# Exploring an antibody interface with an ArsR family regulator

The target is an ArsR family transcriptional regulator from Actinomycetes. Its binding site combines helical surfaces, neighbouring loops and the end of the chain.

Target sequence: MAPVADLHTVLQALADPVRLEMVRRLAAGGDGPVRCSALYDGVSKSTASHHFKTLREAGITRRSYVDGVVHHTLRRDELEEALPGVVTSIVTALD

Starting antibody Fv: VH: QVHLQQSGAELLRPGTSVKMSCKASGYTFTDHDIGWTKQRPGHGLEWIGDIYPLTGMVNYNEKFKGKATLTADKSSSTAYMQFSSLTSEDSAIYYCAREFQRGSRRITMAYWGQGTSVTVSS VL: DIILTQDELSNPVTSGESVSISCRSSKSLLNLNGTYRLNWFLQRPGQSPQLLIYLASNRFSGVSDRFSGSGSGTDFTLEISRVKAEDVGVYYCQQNHGLQTTFGGGTKLEIK

The predicted pose of the binder on its target:
């Protein structure tokens, strides 16, 4: 699991309307894993896969498997520890 | 002035599909979500889903996943909803509506089309 | 899914009276930014729904100040003062907290 990236990398990962919406949906889904398909309806699987990879490599999300199905989780506590107030403020502004 | 013009009434047979349209004017089409709502005769309102035309991303009511398909055509500023495998329970008025925003906050549907009446009969 | 429950009004309302319409949610509608994602719509006979109140208490542009919304958590109220003939219709509450939007069953307002 990648460490939370520096501020510049995290901000670049969030500077995309599809990735922002993915993060908004992850935040709205509570603290637990969110099923991958709930995050990208209307976007191709290959495009979605690229966006998820960008978020994971920036340390914003982690991927997991629940009963063989891909899920994603927003790394809230780790993001807040590494970048106090940054992602929390963005998620609040989107809400 | 924001205006949403919906396509005309449809009379359809069970097992077929329908694609209805919602033509937007008076604003930048890609800036705002378009939502779709079902109202059966004598029943309340039921949310189907929303589409963001800039990205094509859709948020579906889980009941309508696989049943409804929301799309948007940027070049014609038109949102579409397609229903498949029609049954009599799909007989309803279908509304499109545009969201409004306060800054970056998406609030709710504020500007409504006139509705499209769909009747499914054997 | 979050269930919204609206009570029926027991009798038609006399023109000029005030009326309260309730909406109860099965879960708290509090967002991260401290607002409640509860909205009110009116559907007059034969018309499309129209937005009245958003985020529990804010009047949408052009809506009369005779309409006011209040409440918190799970309990919300729409107040209509000096009810007029044009207020006849069905009032729906709606929540868009989280990913799944739902409507209440509606409250019909009639004037005698």
């Amino acid at each position: 699991m990648a460490p939370v990236a520096d501020l510049h990398t995290v901000l670049q990962a969030l500077a995309d309307p599809v990735r922002l919406e993915m993060v908004r949906r992850l935040a709205a889904g509570g603290d637990g894993p969110v099923r991958c398909s709930a995050l990208y309806d209307g976007v191709s699987k290959s495009t979605a896969s690229h966006h998820f990879k960008t978020l994971r490599e920036a340390g914003i999300t982690r991927r997991s498997y629940v009963d063989g199905v891909v899920h994603h989780t927003l790394r809230r506590d780790e993001l807040e520890e590494a970048l106090p107030g940054v992602v929390t403020s963005i998620v609040t502004a989107l809400d | 002035q924001v205006h949403l013009q919906q396509s005309g009434a449809e009379l359809l047979r069970p097992g077929t599909s329908v694609k209805m349209s919602c033509k937007a004017s008076g604003y930048t089409f890609t800036d705002h979500d378009i939502g779709w709502t079902k109202q059966r005769p004598g029943h309340g309102l039921e949310w189907i889903g929303d589409i963001y035309p800039l990205t094509g991303m859709v948020n579906y009511n889980e009941k309508f996943k696989g049943k409804a398909t929301l799309t948007a055509d940027k070049s014609s500023s038109t949102a579409y909803m397609q229903f498949s495998s029609l049954t009599s329970e799909d007989s309803a008025i279908y509304y499109c509506a545009r969201e409004f925003q306060r800054g970056s906050r998406r609030i709710t549907m504020a500007y409504w089309g006139q509705g499209t009446s769909v009747t499914v009969s054997s | 899914d979050i269930i919204l429950t609206q009570d029926e009004l027991s009798n038609p309302v006399t023109s000029g009276e005030s009326v309260s319409i309730s909406c109860r949610s099965s879960k708290s509608l509090l967002n991260l930014n401290g607002t409640y994602r509860l909205n009110w719509f009116l559907q007059r006979p034969g018309q499309s729904p129209q937005l009245l109140i958003y985020l529990a208490s804010n009047r949408f542009s052009g809506v009369s100040d005779r309409f006011s919304g209040s409440g918190s958590g799970t309990d919300f109220t729409l107040e209509i003062s000096r009810v007029k003939a044009e207020d006849v219709g069905v009032y729906y509450c709606q929540q868009n907290h989280g990913l799944q939007t739902t409507f209440g069953g509606g409250t019909k307002l009639e004037i005698k």

Antibody residues carry HC (heavy chain) or LC (light chain), and unprefixed residues belong to the target. Numbering runs sequentially along each chain. Both the structures and the binding verdicts drawn from them are computed, not measured. Each candidate modifies the parent sequence, the best design so far.

## Candidate 1

HC T55 rests on P17 and V18, HC R105 grazes A93 and D95, and LC L99 lies against R25 and A28. What do HC T55I, HC R105Q and LC L99W do to affinity?

Prediction: They reduce it sharply. HC I55 adds E21 and HC Q105 hydrogen-bonds to the D95 backbone, while LC W99 trades R25 for G29 and V34. Tryptophan may fit poorly here.

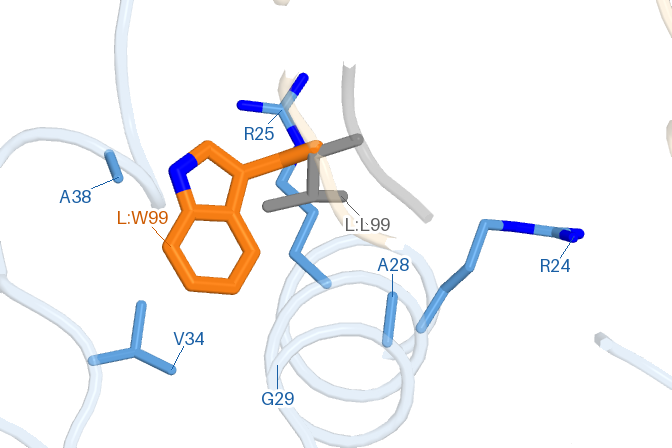
LC L99W near R25, A28 and V34, with the old side chain gray, the new one orange and target residues blue. These views use one predicted model apiece and draw its polar contacts as dashes; the text goes by what most predictions agree on, which may be fewer bonds.

## Candidate 2

LC R37 brushes D95, and LC G98 brushes A28. Would a variant with LC R37Y and LC G98K bind less well than the parent sequence?

Prediction: Yes, far less well. No reliable pose emerges, and the faint original contacts do not explain why.

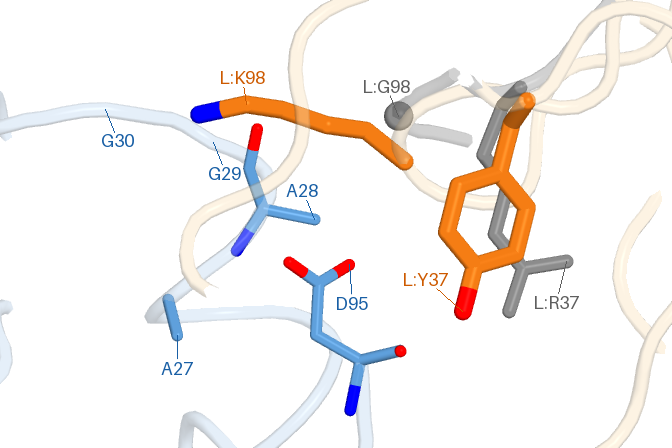
LC G98K and LC R37Y overlaid on the parent's pose, with A28, G29 and D95.

## Candidate 3

HC T55 contacts P17 and V18, while LC R37 hardly reaches D95. Does pairing HC T55Y with LC R37N improve binding?

Prediction: No, it is a large regression. The complex is uncertain, though tyrosine could crowd the helix.

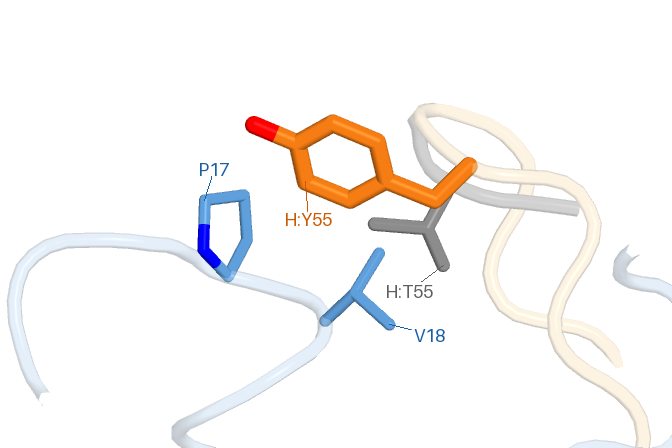
HC T55Y overlaid on the parent's pose beside P17 and V18.

## Candidate 4

HC G56 skims D41 and G42, the HC V58 backbone hydrogen-bonds to R25 and D41, and HC S104 bonds to the A93 backbone. What happens with HC G56A, HC V58I and HC S104V?

Prediction: Binding is roughly unchanged, so the parent sequence stays. HC A56 remains peripheral, HC I58 adds G42, and HC V104 swaps the hydrogen bond for packing against A93 and L94. The HC 58 bonds survive, probably because they use the main chain.

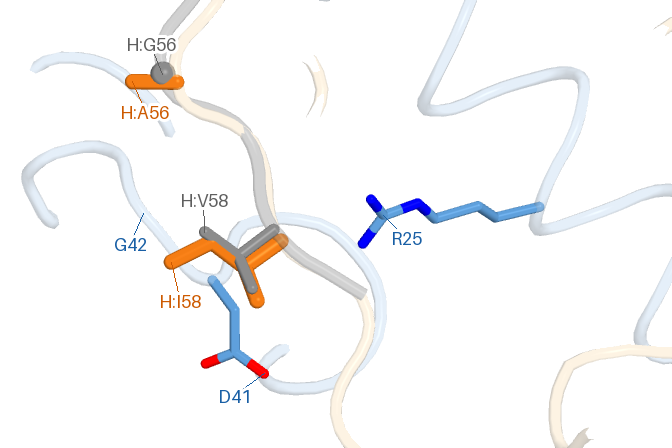
HC V58I and HC G56A with R25, D41 and G42.

## Candidate 5

HC M57 lies on V18 and E21, HC S104 bonds to A93, and HC R106 forms a salt bridge with E21 beside R24. How do HC M57W, HC S104L and HC R106S affect affinity?

Prediction: They lower it greatly, leaving no dependable pose. Serine cannot keep the salt bridge, and tryptophan may be too bulky.

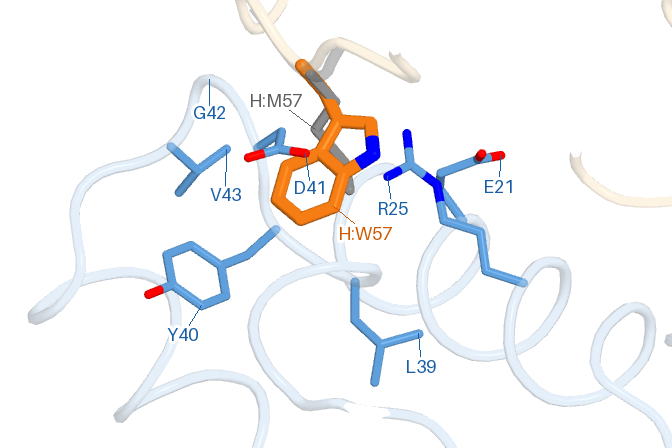
HC M57W overlaid on the parent's pose near E21, R25, Y40 and V43.

## Candidate 6

HC T55 sits against P17 and V18, and LC L99 against R25 and A28. Would HC T55K with LC L99F weaken binding?

Prediction: Yes, severely. The antibody cannot be placed confidently. A charge beside nonpolar residues, or a rigid ring replacing leucine, could be responsible.

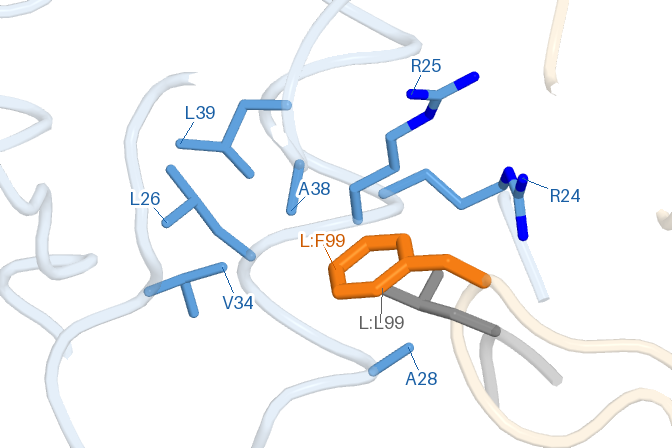
LC L99F among R25, A28, V34 and L39.

## Candidate 7

HC V58 bonds to R25 and D41, HC R105 grazes A93 and D95, and HC R106 pairs with E21. Are HC V58H, HC R105Y and HC R106H an improvement?

Prediction: No, a major regression, without a trustworthy pose. Removing both arginines plausibly weakens attraction to the acidic E21 and D95.

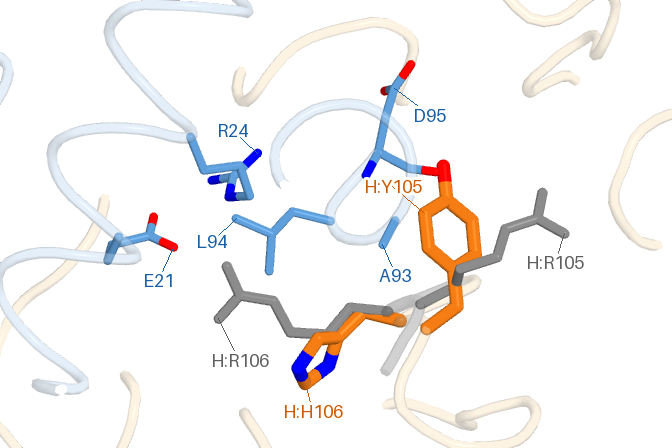
HC R105Y and HC R106H overlaid on the parent's pose, with E21, R24 and D95.

## Candidate 8

HC L54 rests on P17, HC G56 skims D41 and G42, and LC G98 brushes A28. What if we go with HC L54F, HC G56K and LC G98A?

Prediction: Binding stays about level, and the changes are dropped. HC F54 keeps P17, HC K56 stays marginal, and LC A98 has no stable contact. Hydrogen bonds appear from HC K65 to S37 and LC H97 to G29, without evident benefit.

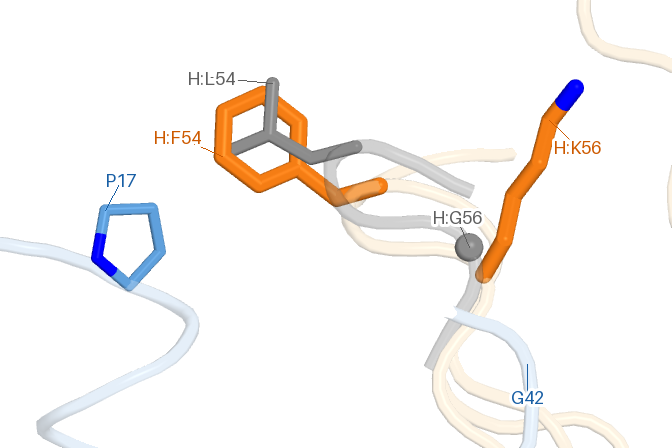
HC L54F and HC G56K with P17 and G42.

## Candidate 9

HC L54 contacts P17, while HC R105 just reaches A93 and D95. What do HC L54P and HC R105K do to affinity?

Prediction: They cut it substantially. HC K105 settles against D95, but HC P54 loses P17. Proline may also distort CDR-H2.

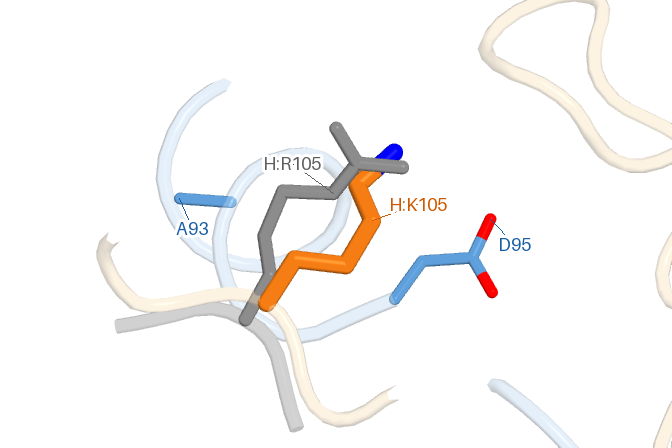
HC R105K beside A93 and D95.

## Candidate 10

HC S104 and LC N33 hydrogen-bond to the backbones of A93 and D95, respectively. Would a variant with HC S104I and LC N33R bind less well?

Prediction: No, it would bind better, and both changes enter the parent sequence. HC I104 packs against A93, while LC R33 bonds to the A93 backbone and lies along T92 and D95. A long, positive side chain plausibly suits the exposed carbonyls and negative charge at this helix end.

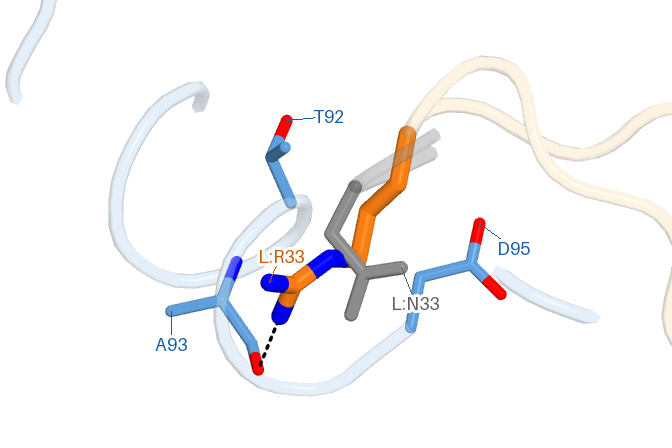
LC N33R with T92, A93 and D95.

## Candidate 11

HC G56 skims D41 and G42, LC L32 holds D95 through packing and a backbone bond, and LC L99 meets R25 and A28. Do HC G56W, LC L32F and LC L99Q improve binding?

Prediction: No, it is much worse, with no convincing pose. Added bulk or the loss of nonpolar packing at LC 99 may be the cause.

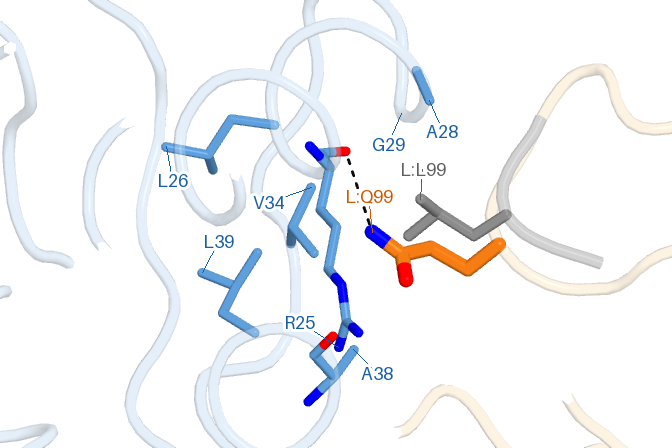
LC L99Q near R25, A28 and V34.

## Candidate 12

HC M57 touches V18 and E21, LC H97 has no stable contact, and LC G98 brushes A28. What happens with HC M57L, LC H97Y and LC G98Y?

Prediction: Binding improves, and all three carry forward. HC L57 keeps its neighbours and adds Y40 and V43. Both tyrosines lie against G29, and LC Y97 hydrogen-bonds to the G29 and G30 backbones. Elsewhere, LC L32 gains V91 and LC L99 gains V34, while HC E62 loses a salt bridge to R35. Branched leucine may fill its hollow better, and the glycine loop probably lets rings approach closely.

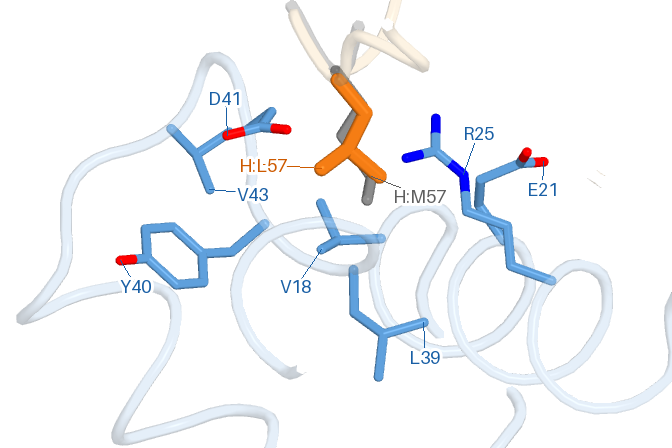
HC M57L among V18, E21, Y40 and V43.

## Candidate 13

HC L57 contacts V18, E21, Y40 and V43, LC R33 engages T92, A93 and D95, and LC Y97 holds G29 and G30. What do the reversions HC L57M, LC R33N and LC Y97H do to affinity?

Prediction: They reduce it. HC M57 exchanges Y40 and V43 for R25, LC N33 bonds only to D95, and LC H97 keeps G29 but loses G30. This supports the parent's three residues as a group, without singling one out.

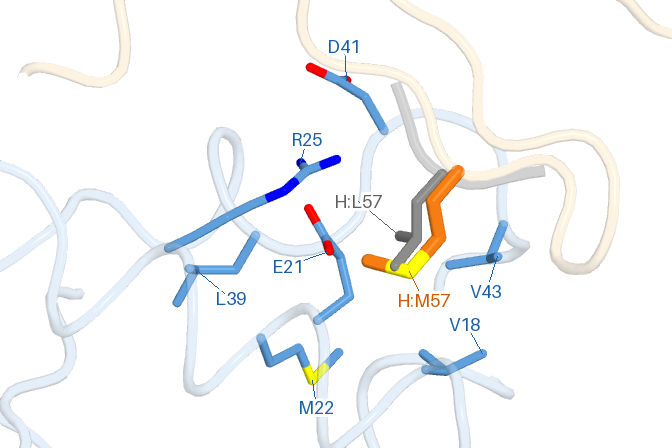
HC L57M with V18, E21, R25 and V43.

## Candidate 14

HC L57 nestles among V18, E21, Y40 and V43, and LC Y97 bonds to G29 and G30. Would HC L57Y with LC Y97K weaken binding?

Prediction: Yes, greatly. The pose is unreliable, but tyrosine may overfill the hollow, and lysine offers the loop no flat face.

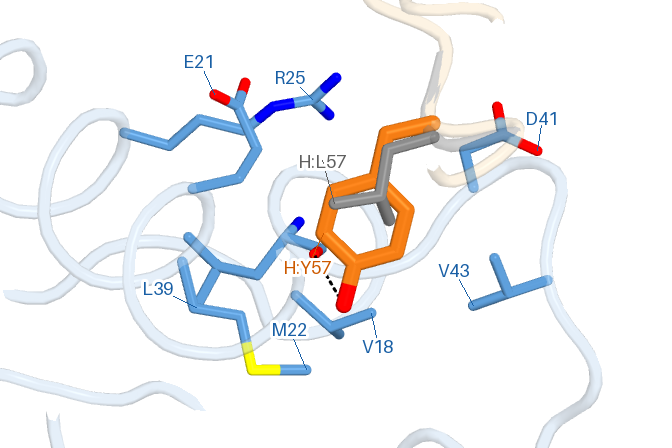
HC L57Y near V18, E21 and V43.

## Candidate 15

HC N59 grazes R25, LC Y97 holds G29 and G30, and LC L99 contacts R25, A28 and V34. Do HC N59E, LC Y97T and LC L99Y represent an improvement?

Prediction: No, a steep regression, with no settled pose. Losing the ring at LC 97 or adding one at LC 99 could disrupt packing.

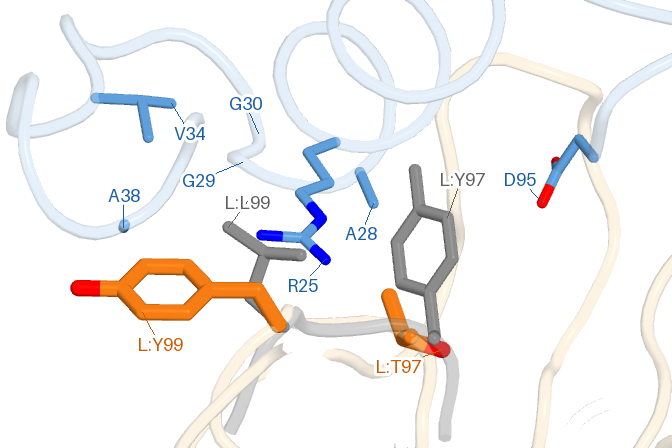
LC L99Y and LC Y97T with R25, A28, G29, G30 and V34.

## Candidate 16

HC L57 fills the space by V18 and V43, while the HC V58 backbone bonds to R25 and D41. What happens to binding with HC L57A and HC V58P?

Prediction: It gets far weaker, and no credible pose emerges. Alanine probably leaves a gap, and proline lacks the backbone NH that may pair with D41.

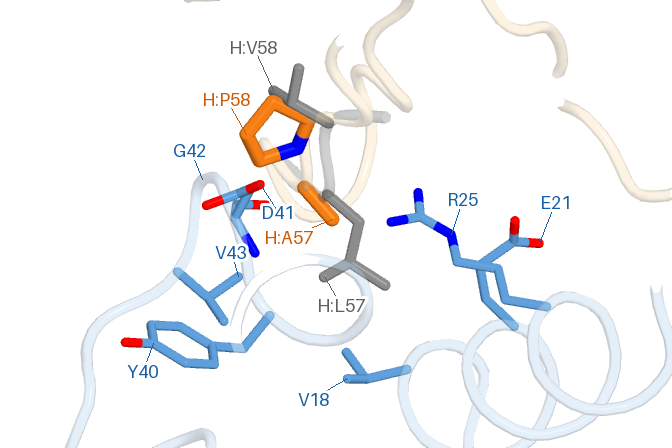
HC L57A and HC V58P overlaid on the parent's pose near V18, R25, D41 and V43.

## Candidate 17

HC F100 and HC Q101 make no lasting target contact, and HC I104 rests on A93. What do HC F100W, HC Q101R and HC I104G do to affinity?

Prediction: They raise it, and all three are kept. HC R101 takes over the E21 salt bridge from HC R106, despite lying near the positive R24, and HC Y52 now packs against E21. HC W100 has no steady contact, and HC G104 only brushes L94. Glycine may let CDR-H3 rearrange for a better charge pairing, although no change is tested alone.

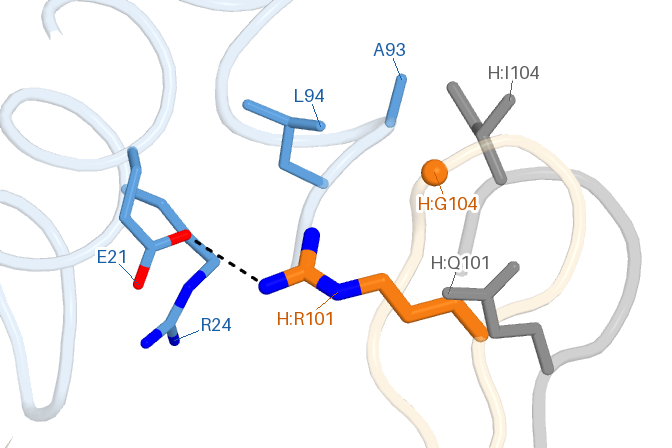
HC I104G and HC Q101R with E21, R24, A93 and L94.

## What does this target want from a binder?

Candidate 17 is the best design, predicted to bind far better than the start. It carries HC M57L, HC F100W, HC Q101R, HC S104G, LC N33R, LC H97Y and LC G98Y.

Final sequence: VH: QVHLQQSGAELLRPGTSVKMSCKASGYTFTDHDIGWTKQRPGHGLEWIGDIYPLTGLVNYNEKFKGKATLTADKSSSTAYMQFSSLTSEDSAIYYCAREWRRGGRRITMAYWGQGTSVTVSS VL: DIILTQDELSNPVTSGESVSISCRSSKSLLNLRGTYRLNWFLQRPGQSPQLLIYLASNRFSGVSDRFSGSGSGTDFTLEISRVKAEDVGVYYCQQNYYLQTTFGGGTKLEIK

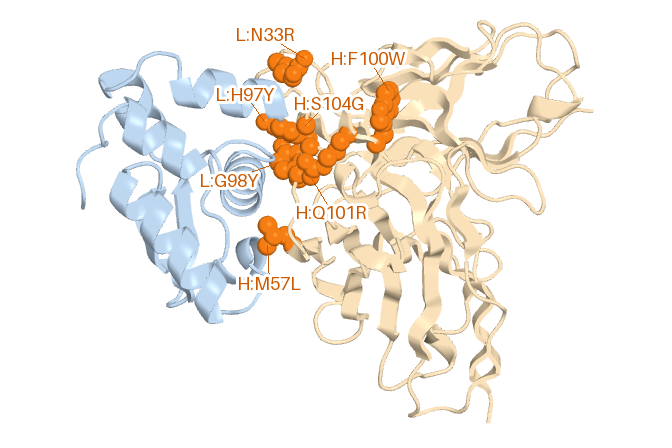
The final complex, with the target pale blue, the antibody pale orange and side chains that differ from the start as orange spheres.

On the heavy chain, the predictions favor a medium nonpolar residue at HC 57 between V18, Y40 and V43, with HC L54 and HC T55 covering P17. They also favor an HC 58 backbone free to bond with R25 and D41, and positive partners for the acids: HC K65 for D41 and HC R101 for E21.

On the light chain, they favor arginine at LC 33 against the helix end, with LC N31 and LC L32 holding D95. Tyrosines at LC 97 and LC 98 suit the glycine loop, and leucine at LC 99 fits against R25, A28 and V34.

Because changes come in groups, individual blame is uncertain. Still, the predictions argue against proline at HC 54 or HC 58, aromatic or tiny residues at HC 57, and replacing HC T55, HC R106, LC R37 or LC L99.